Changing a minibinder against the dinitrogenase iron-molybdenum cofactor biosynthesis protein

The starting design was a 63-residue minibinder that laid two helices against a loop and a helix of its target, the dinitrogenase iron-molybdenum cofactor biosynthesis protein. Every structure here was predicted, and every verdict on binding was computed from those models rather than measured.

The target: MKLAIAKDGEIVSAHFGHCEKYAIFEVEGGNLARQADLLSPGHEPGRLPAFLAEHGVNAVIAGGMGPRAVDLFHANGVEVFIGIAGEIDAVAAEYAAGHLTSGESTCTQGEEGHDNCDGGCH

The starting binder: QSEREYYRRLFRIELREFRRYYRRKLRNPRLSRRERRRIRRSMWYEYYDILEYFREALAKLPQ

Computed backbone of the complex, before any changes:
């Protein structure tokens, strides 16, 4: 199966649609094999989920992603992990080990408060 | 130019699909106030991403 991670250099990008490249890994039985990076097509934001799915991507990782992009990935059978930060290879290893859990998007919040139901963001 | 016109048409389509999605999402009366605020904030960030993408795409084209 194939994993894509939105990257800024060698760290996970906070913005799924603003990265230039995606780090690509083949994952088989918990083993990773990093492939060549995939250049982002630079197309309109609504087309990236289908683009990655057409390249055989089964799961995607980024720091942030809006709810429409998430729903488009799911409509294409792609699993999504957001709220993720760190070095690309380390994050991929956590994914392959089954230790990665998705969180809230980091890029759509910016200065959003945390939680507790009152996060007033003004 | 026909390439500039192509991007303008794509922009209109993307905005239409974007508006349709968020109108449907925010129409759910079961959303809490916190959930509605979160969705609206995500919508605004995505709107500015769409604008920036198309502004940059058009800016790279010859005049």
């Amino acid at each position: 199966m194939k994993l894509a991670i939105a990257k800024d250099g060698e760290i996970v990008s906070a913005h799924f649609g603003h990265c230039e490249k995606y780090a690509i890994f083949e994952v088989e039985g918990g083993n990773l094999a990093r492939q060549a990076d995939l250049l982002s097509p630079g197309h309109e934001p609504g087309r990236l989920p289908a683009f990655l799915a057409e390249h055989g991507v089964n799961a995607v990782i980024a720091g942030g992603m809006g709810p429409r992009a998430v729903d488009l990935f799911h409509a294409n059978g792609v699993e999504v992990f957001i709220g993720i930060a760190g070095e690309i290879d380390a994050v991929a290893a956590e994914y392959a080990a089954g230790h990665l859990t998705s969180g809230e998007s980091t890029c759509t919040q910016g200065e959003e408060g945390h939680d507790n139901c009152d996060g007033g963001c003004h | 130019q026909s390439e500039r016109e192509y991007y303008r048409r794509l922009f209109r389509i993307e905005l239409r699909e974007f508006r349709r999605y968020y109108r449907r999402k925010l129409r759910n009366p079961r959303l809490s106030r916190r959930e509605r605020r979160r969705i609206r904030r995500s919508m605004w960030y995505e709107y500015y991403d769409i604008l920036e993408y198309f502004r940059e795409a058009l800016a790279k084209l010859p005049q």

On the binder's first helix, Glu14 formed a salt bridge with target Arg68, Tyr21 hydrogen-bonded to target Asp71 and the backbone of Pro67, and Tyr22 rested on that proline. On the second helix, Ser42 also touched target Pro67, Glu46 paired with target Arg68, and Ile50 and Tyr53 lay along the target loop around Pro45. Each mutant was made from the best design so far, which we'll call the baseline, and compared with it.

The first mutant combined Y22E and F54R. Binder Tyr22 had leaned on target Pro67, while Phe54, on the second helix, had no lasting contact. With these changes, the binder was predicted to bind far less tightly. It could not be placed reliably on the target, so there were no new contacts to read. Aromatic rings sit well against proline, and glutamate may have been a poor substitute, though F54R could also have contributed.

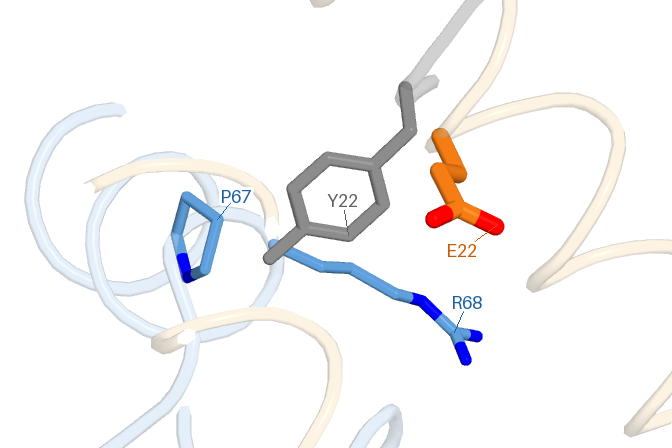
Y22E beside target Pro67 and Arg68, with the old side chain gray, the new one orange and target residues blue. These views use one predicted model apiece and draw its polar contacts as dashes; the text counts only contacts that most of the models share.

Next to flag are R37A and E46D, both on the second helix. Binder Arg37 had only grazed target Asp118, whereas Glu46 held a salt bridge to target Arg68. The prediction was much looser binding than the baseline, with no dependable placement. Aspartate keeps the charge but is one carbon shorter, so perhaps position 46 needed glutamate's reach.

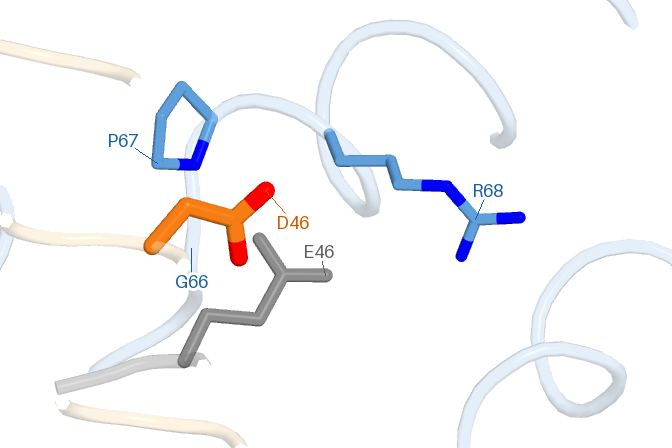
E46D with target Gly66, Pro67 and Arg68.

Let's talk about E14D and F54E. Binder Glu14 had engaged target Arg68 and hydrogen-bonded to the backbone of Gly46; binder Phe54 had no regular partner. The pair left predicted binding about the same, and the baseline stayed. The binder shifted, and Asp14 kept the salt bridge but lost the hydrogen bond, while Glu54 found nothing to hold. Preserving the charge pair may have been enough.

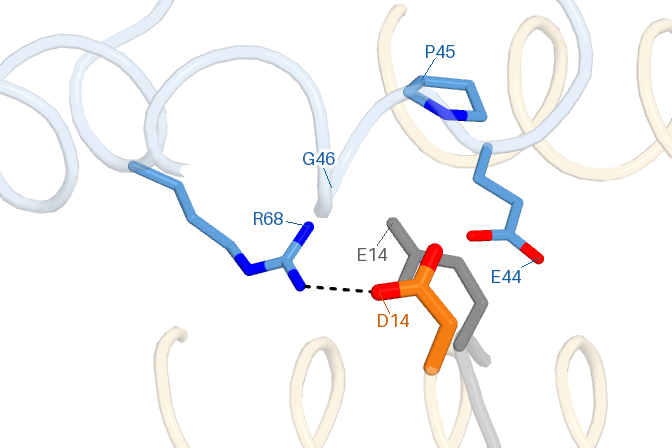
E14D among target Glu44, Pro45, Gly46 and Arg68.

Y45N and Y48H replaced two tyrosines on the binder's second helix. Tyr45 had brushed target Cys107, and Tyr48 had no stable contact. With these changes, the binder appeared in the model to bind more tightly, and it became the baseline. Neither new residue held on to the target. Elsewhere, binder Tyr22 gained contact with target Arg68, and target Pro45 gained binder Glu46 as a neighbor while losing Tyr53. The contacts did not readily explain the improvement.

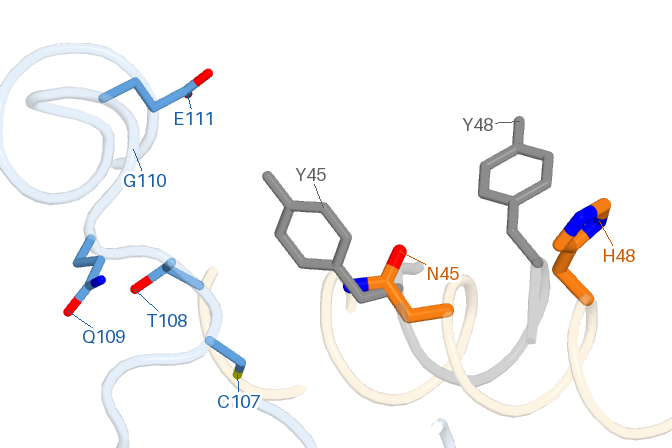
Y45N and Y48H with the target stretch from Cys107 to Glu111.

Now to flag E14D with Y21L. In this baseline, binder Glu14 paired with target Arg68 and lay against the like-charged target Glu44. Binder Tyr21 covered target Pro67, Arg68 and Asp71, its hydrogen bonds intact. This mutant was computed to be far looser than the baseline and had no trustworthy bound position. Leucine's side chain cannot make those hydrogen bonds, and since E14D had been tolerated earlier, Y21L was the likelier cause.

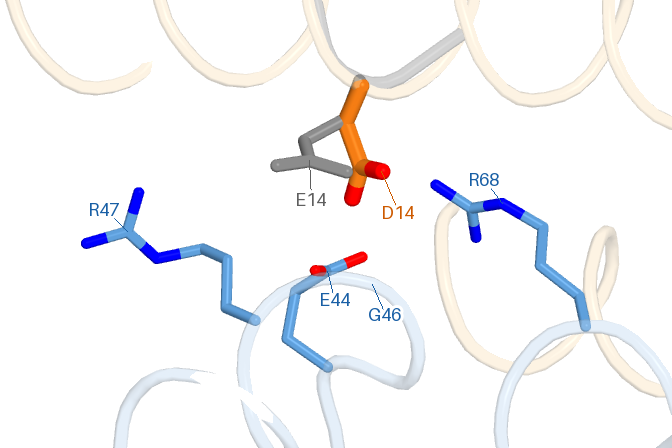
E14D laid onto the baseline pose, with target Glu44, Gly46, Arg47 and Arg68.

Let's turn to E14D with Y53F. Binder Glu14 again started beside target Glu44 and Arg68, and binder Tyr53 lay along target Gly42, His43 and Glu44. The pair helped predicted binding, and both changes were carried forward. The binder moved, and Asp14, still close to target Glu44, now made its salt bridge with target Arg47. Phe53 kept the loop contacts without a hydroxyl, while binder Asp49 stopped resting on target His43. The new charge pairing may have suited this background, but neither change was tested alone.

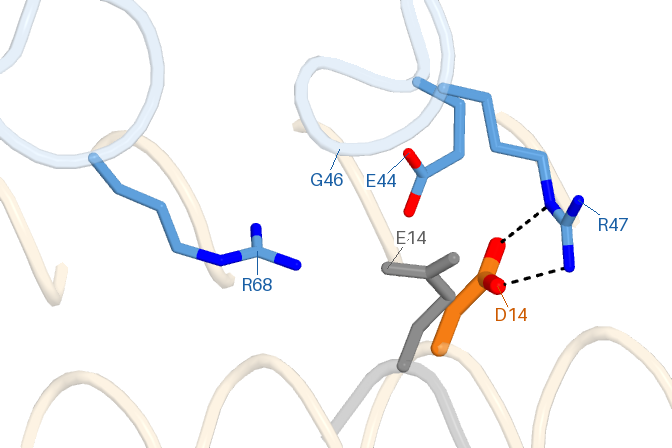
E14D among target Glu44, Gly46, Arg47 and Arg68.

D14N and D49L each replaced a binder acid. Asp14 had paired with target Arg47, and Asp49, on the second helix, had hydrogen-bonded to target His18 and touched Pro45. With these changes, the binder was expected to bind far less tightly, and its placement was uncertain. Asparagine cannot form a salt bridge and leucine offers histidine no polar group, so either loss could have been responsible.

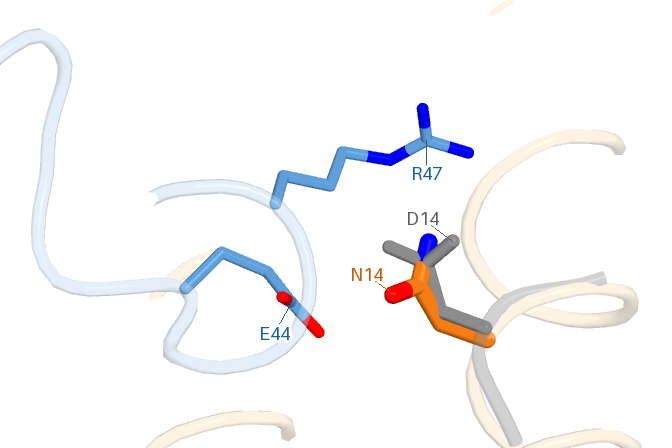
D14N laid onto the baseline pose, with target Glu44 and Arg47.

On the first helix, I'll flag E17K and Y22H. Binder Glu17 had just reached target Arg68, and Tyr22 lay against that same arginine. Binding was predicted to be much looser than the baseline, and no clear arrangement emerged. A lysine near the arginine might have been repelled, and the smaller histidine ring might have given it less surface to lie on.

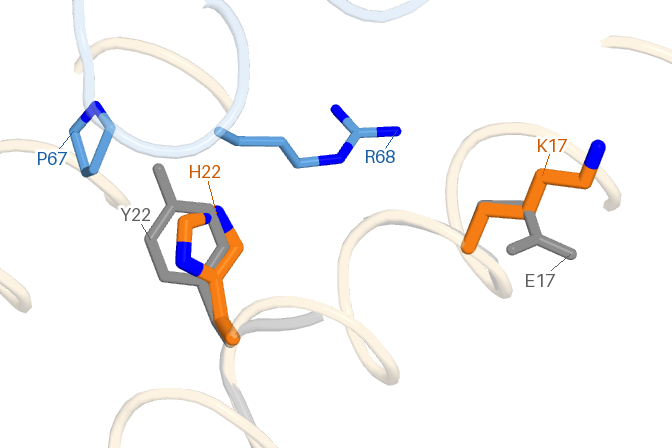
E17K and Y22H laid onto the baseline pose, with target Pro67 and Arg68.

Let's talk about R38K and E46A. Binder Arg38 had no consistent contact, while Glu46 touched target Pro45 and formed a salt bridge with target Arg68. The pair hurt predicted binding badly, leaving no credible model of the complex. Alanine removes both charge and reach. Together with the earlier aspartate mutant, this pointed to a need for glutamate at 46, although each had carried a second change.

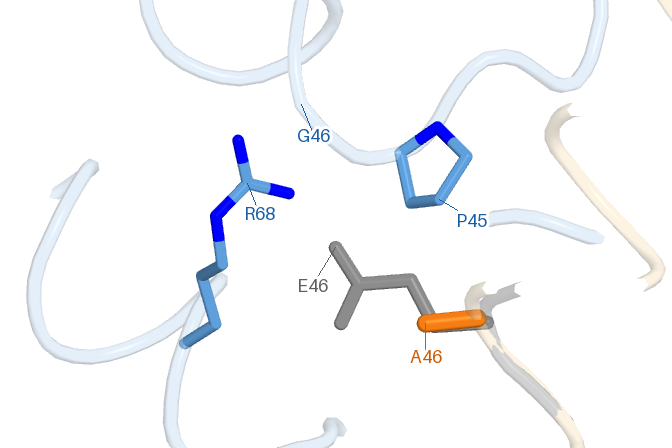
E46A laid onto the baseline pose, with target Pro45, Gly46 and Arg68.

L10V and I13M sat early in the first helix, where binder Leu10 pressed against target Arg47 and Ile13 skimmed it. With these changes, the modelled binder appeared to bind far less tightly. It shifted, Val10 scarcely reached the arginine, and Met13 made no lasting contact. The shorter valine, which also favors helices less than leucine does, may have withdrawn useful support from Arg47.

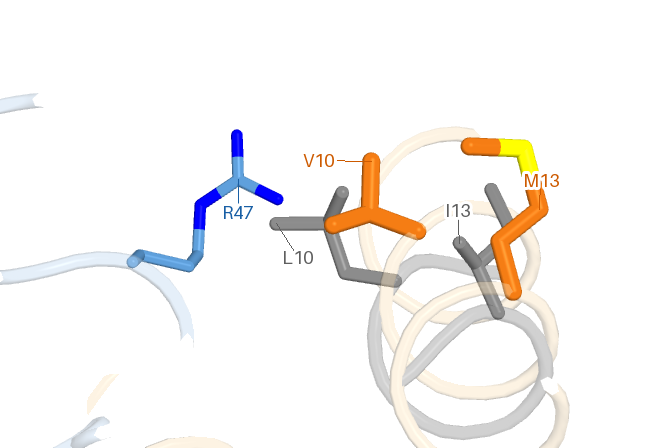
L10V and I13M with target Arg47.

The next pair to flag is E17A and R41E. Binder Glu17 had lightly touched target Arg68, and Arg41, on the second helix, had no steady partner. The computed result was far looser than the baseline, without a reliable placement. Such sparse contacts did not explain it. Longer-range electrostatics might have mattered, since one change removed an acid near an arginine and the other reversed a charge.

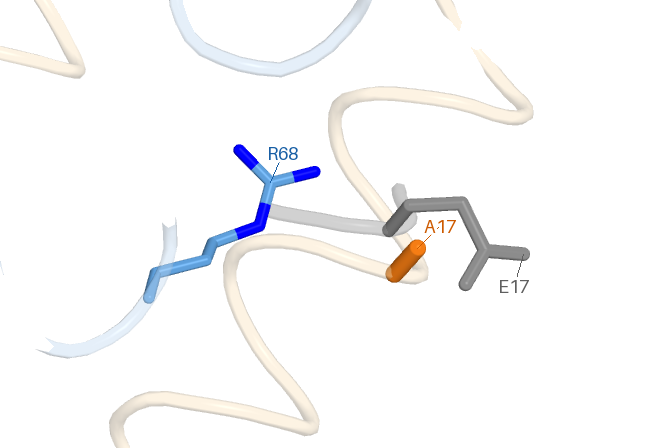
E17A with target Arg68.

Let's consider E35R and D49K, both on the second helix. Binder Glu35 had made no regular contact, while Asp49 hydrogen-bonded to target His18 and rested on Pro45. These changes greatly hurt predicted binding, and the bound position was unresolved. A long, positive lysine probably fitted poorly where a short acid had met a histidine, though E35R could not be ruled out.

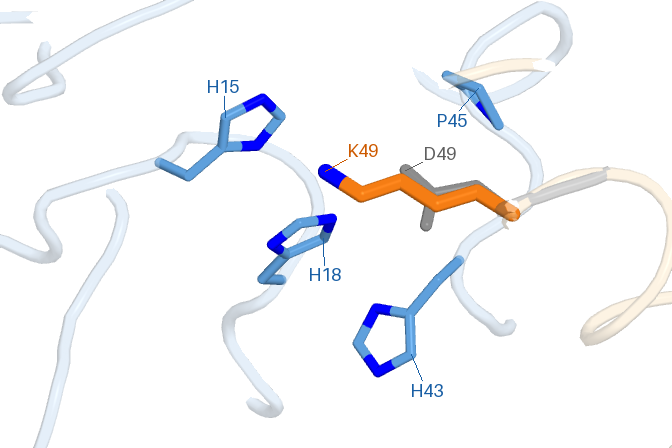
D49K laid onto the baseline pose, with target His15, His18, His43 and Pro45.

Then came K25H and D49N. Binder Lys25, on the first helix, had grazed target Pro67 and Asp71, and Asp49 had its hydrogen bond to target His18. With this pair, the binder was predicted to bind much less tightly and could not be placed with confidence. Asparagine is close to aspartate in shape but neutral. Leucine, lysine and asparagine had now all fared poorly at 49, suggesting that the negative charge mattered, although none had been tried alone.

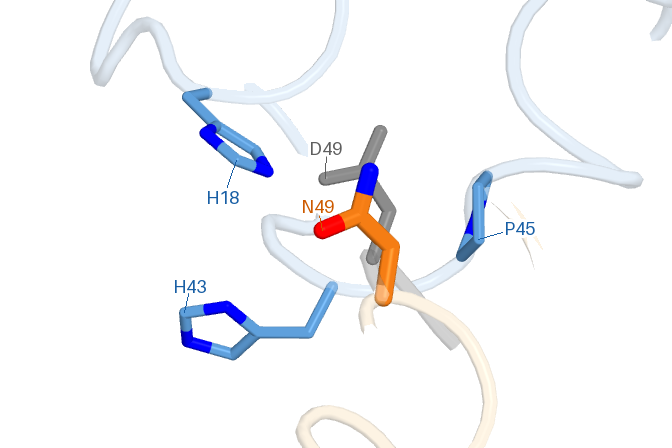
D49N with target His18, His43 and Pro45.

I'll flag F18A and Y21W next. Binder Phe18 had brushed target Arg68, and Tyr21 had hydrogen-bonded to target Asp71 and the Pro67 backbone. By prediction, the mutant was probably looser than the baseline. The binder shifted, bringing Ala18 against target Arg68. Trp21 covered target Pro67, Arg68 and Asp71 and still bonded to the aspartate, but no longer to the backbone. That loss, or the missing ring at 18, may have been the cost.

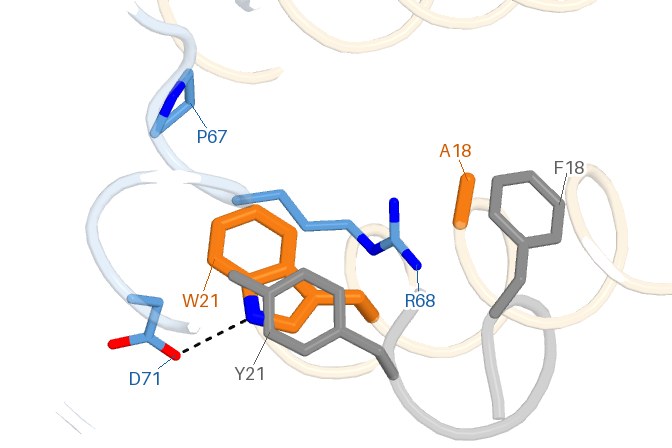
Y21W and F18A with target Pro67, Arg68 and Asp71.

Let's talk about Y21N and R41N. Binder Tyr21 had lain against target Arg68 and Asp71 while making its hydrogen bonds, and binder Arg41 had no persistent contact. The pair hurt predicted binding severely and gave no dependable complex. Asparagine can hydrogen-bond, but it lacks tyrosine's length and ring. The leucine and tryptophan mutants fitted the same reading, that position 21 favored an aromatic ring with a well-placed donor.

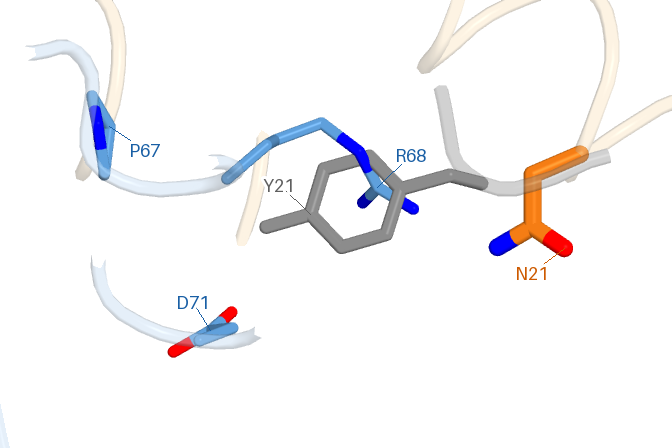
Y21N with target Pro67, Arg68 and Asp71.

I39W and A57R lay far apart on the binder's second helix, where neither Ile39 nor Ala57 had steadily touched the target. With these changes, the binder was predicted to bind more tightly, and both were kept. It shifted, with Trp39 resting on target Pro67 and Arg57 hydrogen-bonding to the backbone of target Pro41. The larger side chains probably extended the interface in both directions, though their contributions could not be separated.

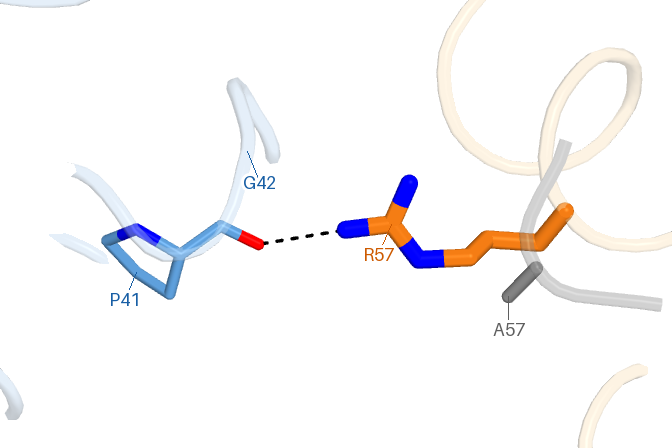
A57R with target Pro41 and Gly42.

That mutant was the best design overall. It carried E14D, I39W, Y45N, Y48H, Y53F and A57R, had a confidently modelled interface, and was predicted to bind far better than the start.

The final binder: QSEREYYRRLFRIDLREFRRYYRRKLRNPRLSRRERRRWRRSMWNEYHDILEFFRERLAKLPQ

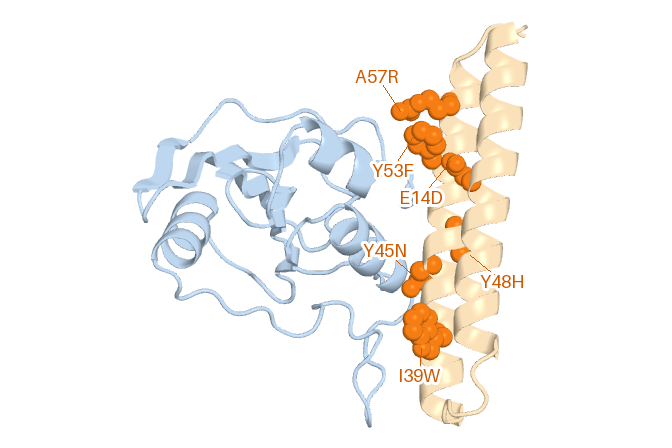
The whole final complex, with the target pale blue, the binder pale orange and side chains that differ from the start as orange spheres.

So what did this target want? At its helix, the predictions favored a binder tyrosine at 21, bonding to target Asp71 and the Pro67 backbone, with further rings at 22 and 39 against target Arg68 and Pro67. They favored an acid for each target arginine: a full-length Glu46 for Arg68, and Asp14, supported by Leu10, for Arg47. Along the target's loops, they favored binder Asp49 facing His18 and His43, nonpolar side chains at binder positions 50 and 53, and a long donor at 57. In the final model, binder Lys25 also paired with target Asp71, and binder Arg38 and Ser42 hydrogen-bonded to the target loop around Gln109.

The predictions argued against removing the acids at binder positions 14, 17, 46 and 49, shortening Leu10 or Glu46, and replacing the tyrosines at 21 and 22. Because the changes always came in pairs, each preference remained an inference, best supported at 21, 46 and 49, where different substitutions and clear contacts pointed the same way.